# Fitting an antibody to the surface of Entamoeba POP5

Let's begin with the surface our binder covered: a helix and its neighbouring loops on POP5, a ribonuclease P/MRP protein subunit from Entamoeba. The binder was an antibody Fv, whose heavy and light chains I'll call HC and LC, each numbered sequentially. Nobody measured binding here; every structure and outcome was a computed prediction.

The target: MVRVKSRYLLIHAVPSGIGEPIDIAKGEFQTLIVAGVRQLYGIFGAGCCLKTGIIYTNWLKTGIVIIKCRFERLNMIKTTMKYFGSERLPFPFKMNVVHVSGTIRSCKREAIKYDSRATF

The starting antibody: VH: QVQLVQSGAEVKKPGASVKVSCKAFGYTFIYYSIHWVRQAPGQGLEWVGWIYINMDLINYAQKFQGRVTMTRDTSISTAYMELSRLRSDDTAVYYCARAKTLFSPLDIWGQGTMVTVSS VL: DIQMTQSPSSVSASVGDRVTIACRASESVEKYLNWYQQRPGKAPQLLIYAADRLQSGVPSRFSGSGSGTDFTLTINSLQPEDFATYYCQQSYSLSSTFGGGTKLEIK

Structure prediction before any mutation:
């Protein structure tokens, strides 16, 4: 029996624009992730990221985001996040992966350090 | 002054194509998406699609799939919408509008371009 | 697609009145609901975003509320320049949709 392993990434998004923070719907963020993977790894890489889940967002106050991916996709997703806001992926914010865990509980505990409203 | 300026009115016959331009002024064009929204005479607003300028990342309303093409030229800060195989019910004012990212919010609108499709 | 239903389709009111316009989504759009004003012959203008946040330059007599599926736009003291058509728009989905509009007419 093959057990599917998941990882949770705690991300601190830092806006690169002037003025108010950018508020991004979960579907919009999913689209940016898939687009970023496609830019860096091609269309087959983008297909592998269809199961990336957006678990929590608080763009306006803390910039804290939590995503879920399969373990096999972790390094590709982390690299893609690293290039947000660069010439390769010129989105108007940077993504700092600040914690990775195998459980949502551990990720939630770390997230509360940045965002007391992270009670999902 | 932040603004979007659209190309002039077009009159087309059924089956033709139209390409509407939308030129941006007063802001960094590549950091924003452009949405296209149309309004038939006496009717409400209908979303056509968006393009994220810096990556040519695009999403169309399903109704327009296969007939609409959204492009951009970053060297002149201009977005384009081309609608092909025109029908009389494509007669509408076509607006471009800026969003901060993909959908939210549409904070700057062009003046609109009237496209009339008649035999 | 997420369907947006506005009510009423039109409303007659006098200067100084309080007017409330409703918008209902067929499924939750969380707070990703925007309101636009369109005066006759003009392009739409953003009034409210994220359900309850006032766009810069919009008078404080405008307010929005709601989350999930049910949203309202309120004008607390109607002015002559407020006679226009108002649209809600969900921006939760990749395929955005607008409500059918509410025409606000002078009584």
């Amino acid at each position: 029996m093959v057990r599917v392993k998941s990882r949770y990434l705690l991300i601190h998004a830092v806006p690169s624009g002037i003025g108010e923070p950018i508020d991004i719907a979960k579907g919009e963020f999913q689209t940016l992730i898939v687009a970023g993977v496609r830019q860096l790894y091609g269309i087959f890489g983008a297909g592998c990221c269809l199961k990336t889940g957006i678990i929590y967002t608080n763009w306006l106050k803390t910039g804290i985001v939590i995503i879920k991916c399969r373990f096999e996709r972790l390094n590709m997703i982390k690299t893609t996040m690293k290039y947000f806001g660069s010439e390769r992926l010129p989105f108007p914010f940077k993504m700092n992966v600040v914690h990775v865990s195998g459980t949502i509980r551990s990720c939630k505990r770390e997230a509360i350090k940045y965002d007391s409203r992270a009670t999902f | 002054q932040v603004q979007l300026v659209q190309s002039g009115a077009e009159v087309k016959k059924p089956g033709a194509s139209v390409k509407v331009s939308c030129k941006a002024f007063g802001y960094t064009f590549i950091y924003y998406s452009i949405h296209w929204v149309r309004q038939a005479p006496g009717q409400g607003l209908e979303w056509v699609g968006w393009i994220y300028i810096n990556m040519d990342l695009i999403n169309y309303a399903q109704k327009f799939q296969g007939r609409v093409t959204m492009t951009r030229d970053t060297s002149i800060s201009t977005a384009y919408m081309e609608l092909s195989r025109l029908r009389s019910d494509d007669t509408a004012v076509y607006y471009c509008a800026r969003a901060k990212t993909l959908f939210s919010p549409l904070d700057i609108w062009g003046q609109g371009t009237m496209v009339t499709v008649s035999s | 697609d997420i369907q947006m239903t506005q009510s009423p389709s039109s409303v007659s009111a006098s200067v100084g009145d309080r007017v409330t316009i409703a918008c209902r989504a067929s499924e939750s759009v969380e707070k990703y609901l925007n309101w636009y004003q369109q005066r006759p012959g003009k392009a739409p203008q953003l009034l409210i975003y994220a359900a309850d946040r006032l766009q810069s330059g919009v008078p404080s007599r405008f307010s929005g509320s709601g989350s999930g599926t049910d949203f309202t736009l309120t004008i607390n003291s109607l002015q002559p320049e407020d006679f226009a058509t108002y649209y809600c728009q969900q921006s939760y989905s990749l395929s955005s949709t607008f409500g059918g509009g509410t025409k606000l007419e002078i009584k």

On the target's helix, Glu28, Thr31 and Leu32 met the third HC binding loop, while Ala35 and Gln39 met the second. That second loop also reached target Pro90 and Phe91. Just before the helix, target Asp23, Ile24 and Ala25 faced the first LC loop.

Each variant was built on the best design so far, which I'll call the reference, and compared with it.

## 1. HC Phe103→Met

In the third HC loop, Phe103 lay against target Glu28 and hydrogen-bonded to it through its own backbone. Introducing methionine greatly increased the predicted affinity, and this variant became the reference.

Met103 kept both contacts, and the changes appeared elsewhere. HC Tyr31 reached target Pro90, while HC Lys100 bonded to the backbone of target Glu20 and replaced HC Thr101 against target Ile22. Perhaps the slimmer, more flexible side chain let the loops settle more comfortably.

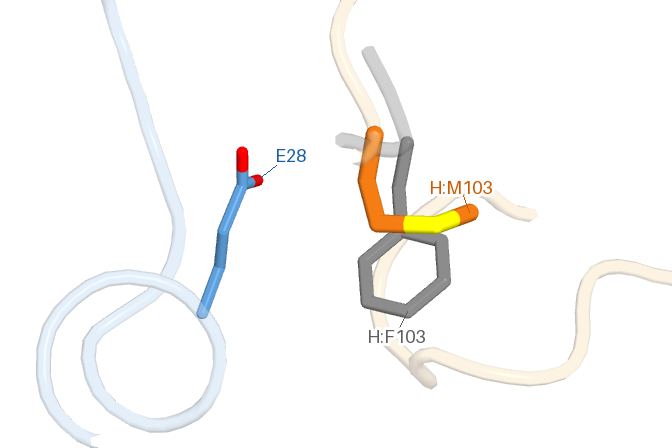
HC Phe103→Met beside target Glu28, with the old side chain in gray, the new one in orange and the target in blue. These views use one predicted model apiece and draw its polar contacts as dashes; the text goes by what most predictions agree on, which may be fewer bonds.

## 2. HC Leu102→Asp + LC Tyr32→Arg

HC Leu102 rested on target Glu28, Thr31 and Leu32, its backbone bonded to Glu28. LC Tyr32 covered target Asp23, Ile24 and Ala25, hydrogen-bonding to Asp23 and the Ile24 backbone. Under these two swaps, interaction was predicted to be strongly disfavoured.

No reliable bound arrangement emerged. An aspartate beside target Glu28 could have brought repulsion while removing hydrophobic packing, but we can't separate its effect from the arginine's.

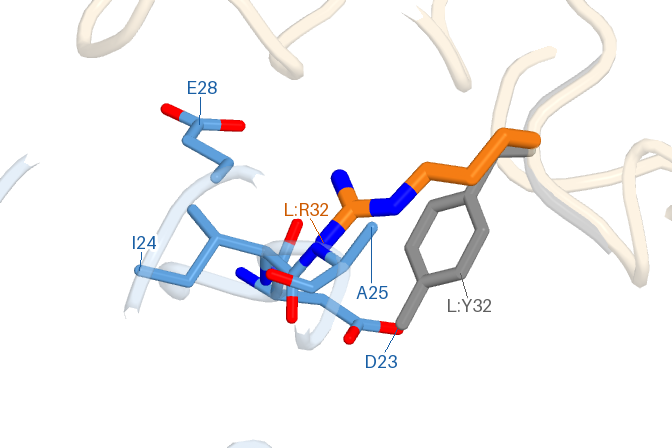
LC Tyr32→Arg, laid onto the reference pose near target Asp23, Ile24, Ala25 and Glu28.

## 3. HC Tyr32→Met + HC Tyr52→Val

The heavy chain's own Tyr32, in its first loop, had no consistent contact with the target. HC Tyr52, in the second, bonded to the backbone of target Pro90 and leaned on Phe91. If the binder took on both swaps, its engagement was expected to be severely impaired.

The antibody's placement became uncertain. I suspect the valine, which lacks both the ring and the hydroxyl, although HC Tyr32 might also have supported its loop.

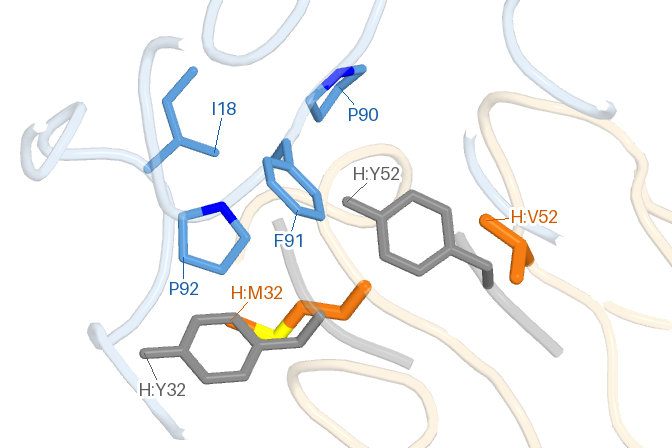
HC Tyr32→Met + HC Tyr52→Val, with target Ile18, Pro90, Phe91 and Pro92.

## 4. HC Tyr31→Lys

Tyr31, in the first HC loop, lay across target Pro90 and Phe91. Against the reference, lysine was predicted to leave the antibody a far poorer binder.

There was no dependable pose to inspect. Aromatic rings stack well on proline, and a flexible, charged chain probably made a poor substitute on this nonpolar patch.

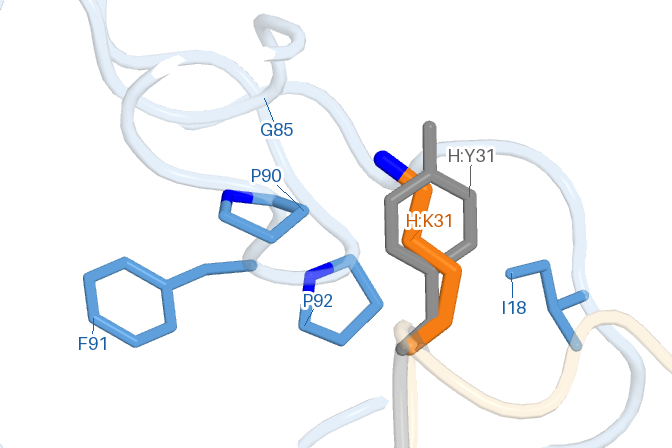
HC Tyr31→Lys, laid onto the reference pose near target Pro90, Phe91 and Pro92.

## 5. LC Leu94→Asn

From the third LC loop, Leu94 touched target Glu28 and Thr31. With asparagine in place, the antibody was predicted to bind about as well, so the reference kept its leucine.

Asn94 hydrogen-bonded to target Thr31. Elsewhere, HC Thr101 regained target Ile22, and HC Lys100 lost its bond to target Glu20. Because threonine offers both a methyl and a hydroxyl, a polar contact may have been a fair exchange for a greasy one.

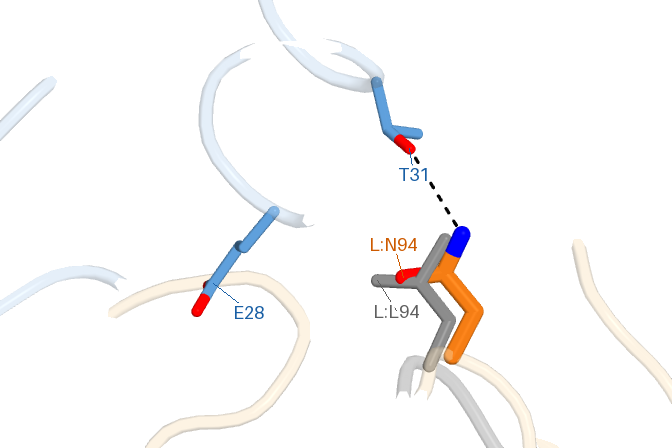
LC Leu94→Asn beside target Glu28 and Thr31.

## 6. HC Tyr32→Thr + HC Leu102→Val

HC Tyr32 had no regular partner on the target, whereas HC Leu102 sat on the helix at target Glu28, Thr31 and Leu32. Now, when it came to this pair, predicted binding got much worse.

The complex could not be modelled with confidence. Valine may have been too short to reach across the helix, or losing the tyrosine may have unsettled the first HC loop.

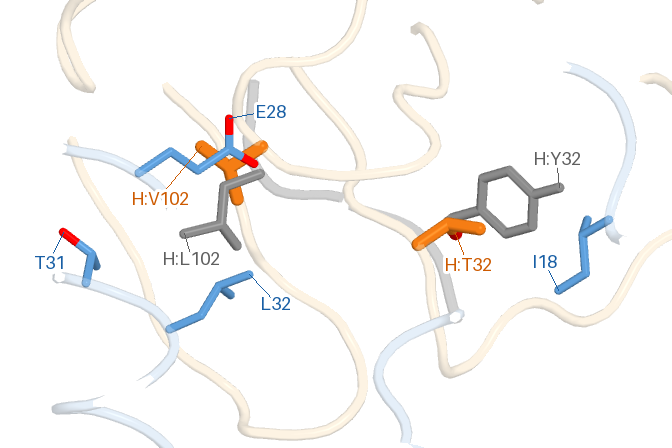
HC Tyr32→Thr + HC Leu102→Val, laid onto the reference pose with target Ile18, Glu28, Thr31 and Leu32.

## 7. HC Met55→Leu + LC Tyr32→Leu

HC Met55 bridged the target's helix, at Ala35 and Gln39, and its Phe91 loop. LC Tyr32 held target Asp23 through Ala25 with its ring and hydroxyl. Introducing two leucines sharply decreased the predicted affinity.

No trustworthy pose remained. Branched leucine might have fitted badly where methionine threaded between helix and loop, and it could not offer tyrosine's flat face. Either swap might have been responsible.

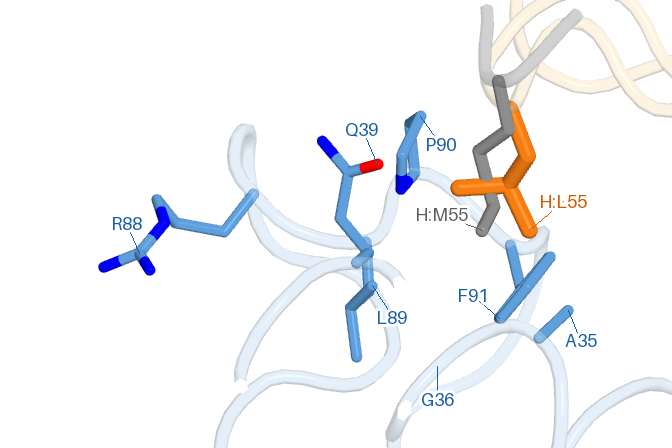
HC Met55→Leu, laid onto the reference pose near target Ala35, Gln39, Pro90 and Phe91.

## 8. HC Thr101→Ala + LC Tyr32→Phe

HC Thr101 touched target Ile24 and Pro92 and hydrogen-bonded to Glu28. LC Tyr32 bonded to target Asp23 and the Ile24 backbone. Under this variant, which removed a hydroxyl from each, interaction was predicted to be favoured, and both swaps entered the reference.

Ala101 kept only target Pro92. Phe32 still covered target Asp23, Ile24 and Ala25, without the hydrogen bonds, and HC Tyr31 picked up target Gly17. Polar groups must shed water to bind, and perhaps those bonds had not repaid that cost. The credit belonged to the pair, since neither swap was tried alone.

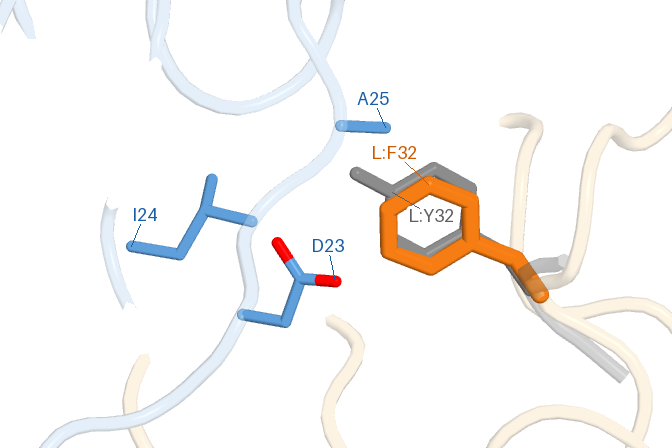
LC Tyr32→Phe beside target Asp23, Ile24 and Ala25.

## 9. HC Leu102→Phe

HC Leu102 now contacted target Glu28 and Leu32, with its backbone bond to Glu28 intact. If the binder took on phenylalanine, its engagement was expected to suffer badly.

Phe102 kept those contacts and even added target Thr31. But HC Tyr31 lost target Gly17, HC Met55 lost Pro90, and HC Ala101 lost Pro92. The larger ring may have propped the neighbouring loops away from the surface.

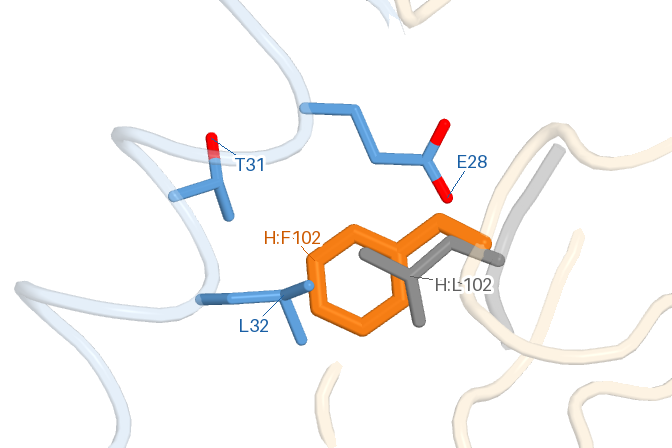
HC Leu102→Phe beside target Glu28, Thr31 and Leu32.

## 10. HC Asn54→Ala

Asn54, in the second HC loop, rested on target Pro90. Against the reference, alanine was predicted to make the antibody a better binder, and it was carried forward.

Ala54 still touched Pro90. Meanwhile, HC Tyr31 let go of target Gly17, HC Met55 of Pro90, and HC Lys100 of Ile18, so the contacts alone didn't explain the gain. The asparagine no longer made its original hydrogen bond to the Pro90 backbone, and removing an unpaired amide may have helped.

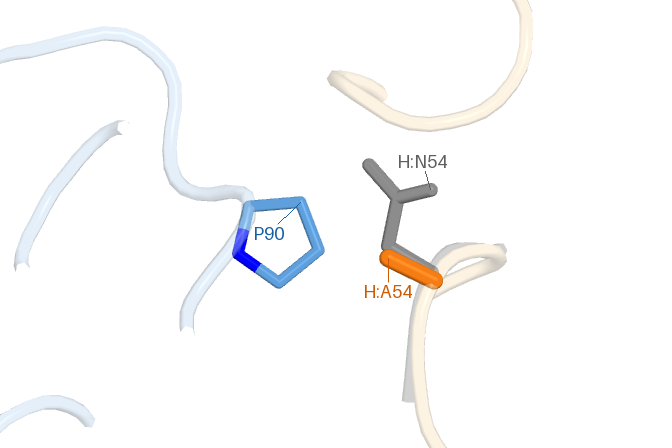
HC Asn54→Ala beside target Pro90.

## 11. LC Phe32→Ser

LC Phe32 spread across target Asp23, Ile24 and Ala25. With serine in place, the antibody was predicted to bind less well.

Ser32 only grazed Asp23 and Ala25. HC Tyr31 gained target Gly17 and Ile18 but lost Phe91, HC Tyr32 reached Ile18, and HC Lys100 lost Pro92. The likeliest reading was that serine was too small to replace the ring's broad contact.

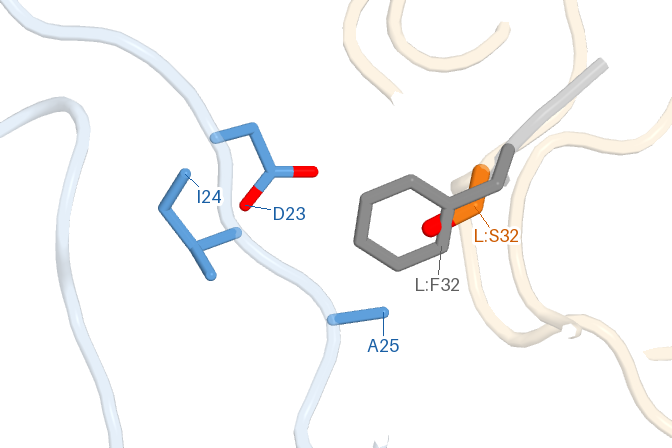
LC Phe32→Ser beside target Asp23, Ile24 and Ala25.

## 12. HC Tyr52→Phe + LC Leu94→Arg

HC Tyr52 bonded to the target's Pro90 backbone and lay against Phe91, while LC Leu94 touched target Glu28 and Thr31. When it came to these swaps, modelled binding got far worse.

The antibody found no convincing position. The lost hydroxyl may have been an anchor, or arginine may have crowded the helix despite the acidic Glu28 nearby. This pair couldn't tell us which.

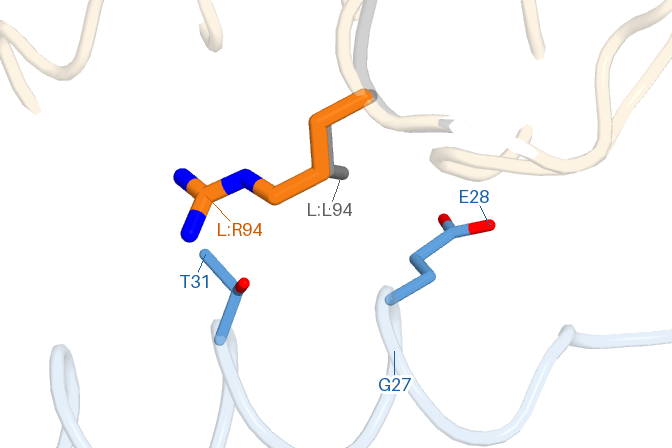
LC Leu94→Arg, laid onto the reference pose near target Gly27, Glu28 and Thr31.

## 13. HC Tyr31→Glu

By now, HC Tyr31 spanned target Pro90, Phe91 and Pro92. Introducing glutamate greatly decreased the predicted affinity.

The pose was too uncertain to read. With both charges faring badly here, the shared problem was plausibly the loss of a ring against a nonpolar surface.

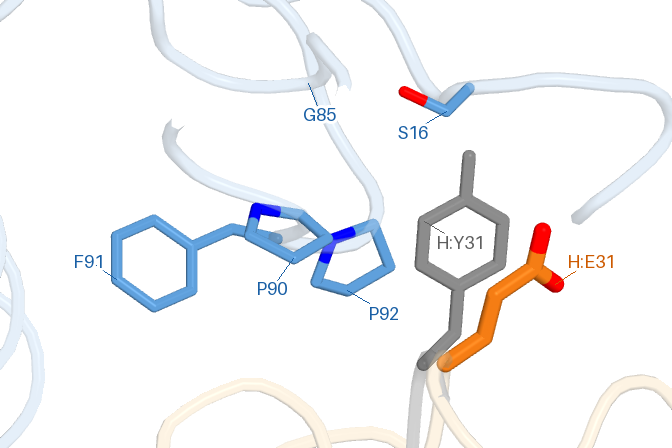
HC Tyr31→Glu, laid onto the reference pose near target Pro90, Phe91 and Pro92.

## 14. HC Tyr31→Asn

Here a neutral amide replaced that same ring over target Pro90, Phe91 and Pro92. Under this variant, interaction was predicted to be heavily disfavoured.

Again there was no secure placement. Charge alone therefore seemed an insufficient explanation, since lysine, glutamate and asparagine all lacked tyrosine's broad aromatic face.

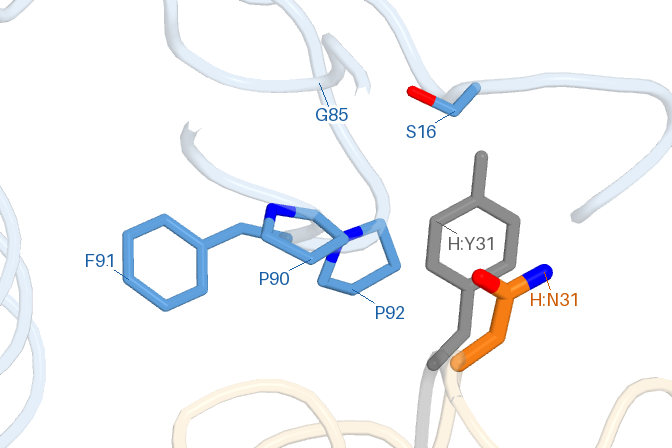
HC Tyr31→Asn, laid onto the reference pose near target Pro90, Phe91 and Pro92.

## 15. LC Tyr92→Ile

Tyr92, in the third LC loop, touched target Ala25. If the binder took on isoleucine, its engagement was expected to be greatly weakened.

Ile92 made no lasting contact, and the antibody shifted, separating HC Tyr31 from target Phe91 and HC Lys100 from target Pro92. The tyrosine may have braced the whole arrangement beyond its modest direct contact.

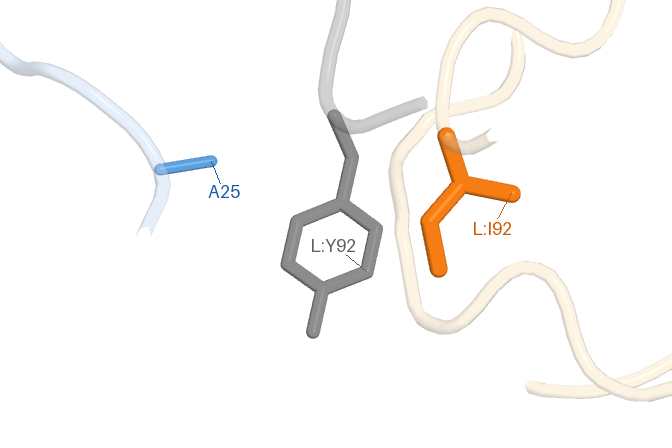
LC Tyr92→Ile beside target Ala25.

## 16. HC Tyr31→Trp + LC Phe32→Ile

HC Tyr31 covered target Pro90 through Pro92, and LC Phe32 covered target Asp23 through Ala25. Against the reference, this pair was predicted to leave a much poorer binder.

No clear binding geometry emerged. Tryptophan might have been too bulky, or isoleucine a poor replacement for a flat ring, and neither was tested separately.

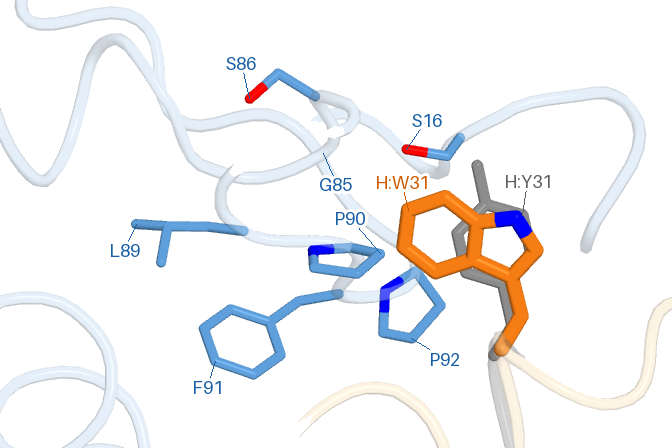
HC Tyr31→Trp, laid onto the reference pose near target Leu89, Pro90, Phe91 and Pro92.

## What this surface asked of a binder

The best design was variant 10, carrying HC Asn54→Ala + HC Thr101→Ala + HC Phe103→Met + LC Tyr32→Phe. It was predicted to bind far better than the starting antibody, with a confidently modelled interface.

Its sequence: VH: QVQLVQSGAEVKKPGASVKVSCKAFGYTFIYYSIHWVRQAPGQGLEWVGWIYIAMDLINYAQKFQGRVTMTRDTSISTAYMELSRLRSDDTAVYYCARAKALMSPLDIWGQGTMVTVSS VL: DIQMTQSPSSVSASVGDRVTIACRASESVEKFLNWYQQRPGKAPQLLIYAADRLQSGVPSRFSGSGSGTDFTLTINSLQPEDFATYYCQQSYSLSSTFGGGTKLEIK

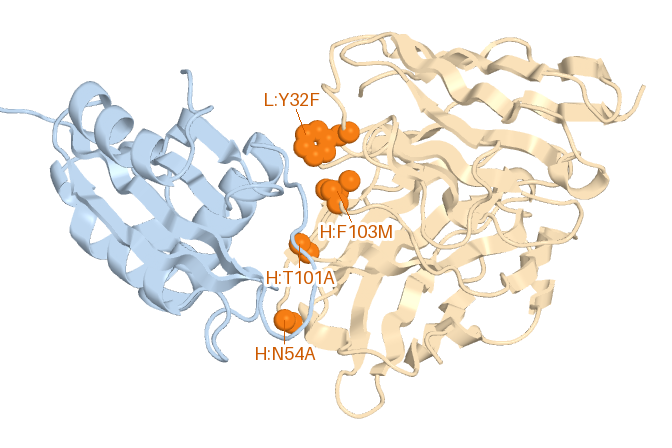
The whole final complex, with the target in pale blue, the binder in pale orange and the side chains that differ from the start as orange spheres.

So what did the predictions favour? Over target Pro90, Phe91 and Pro92, they favoured HC Tyr31, with a small alanine at HC 54. HC Tyr52 and Met55 completed that patch, though they were changed only in paired swaps. On the helix around target Glu28, they favoured a medium-sized leucine at HC 102 and a flexible methionine at HC 103, both bonding through their backbones, while LC 94 accepted leucine or asparagine. Around target Asp23 through Ala25, they favoured the rings of LC Tyr92 and LC Phe32, the latter together with alanine at HC 101.

They argued against charged or small polar side chains at HC 31, phenylalanine at HC 102 or 103, and giving up the ring at LC 32 or 92. Overall, the predictions favoured aromatic faces on the target's loops, with slimmer nonpolar side chains against its helix.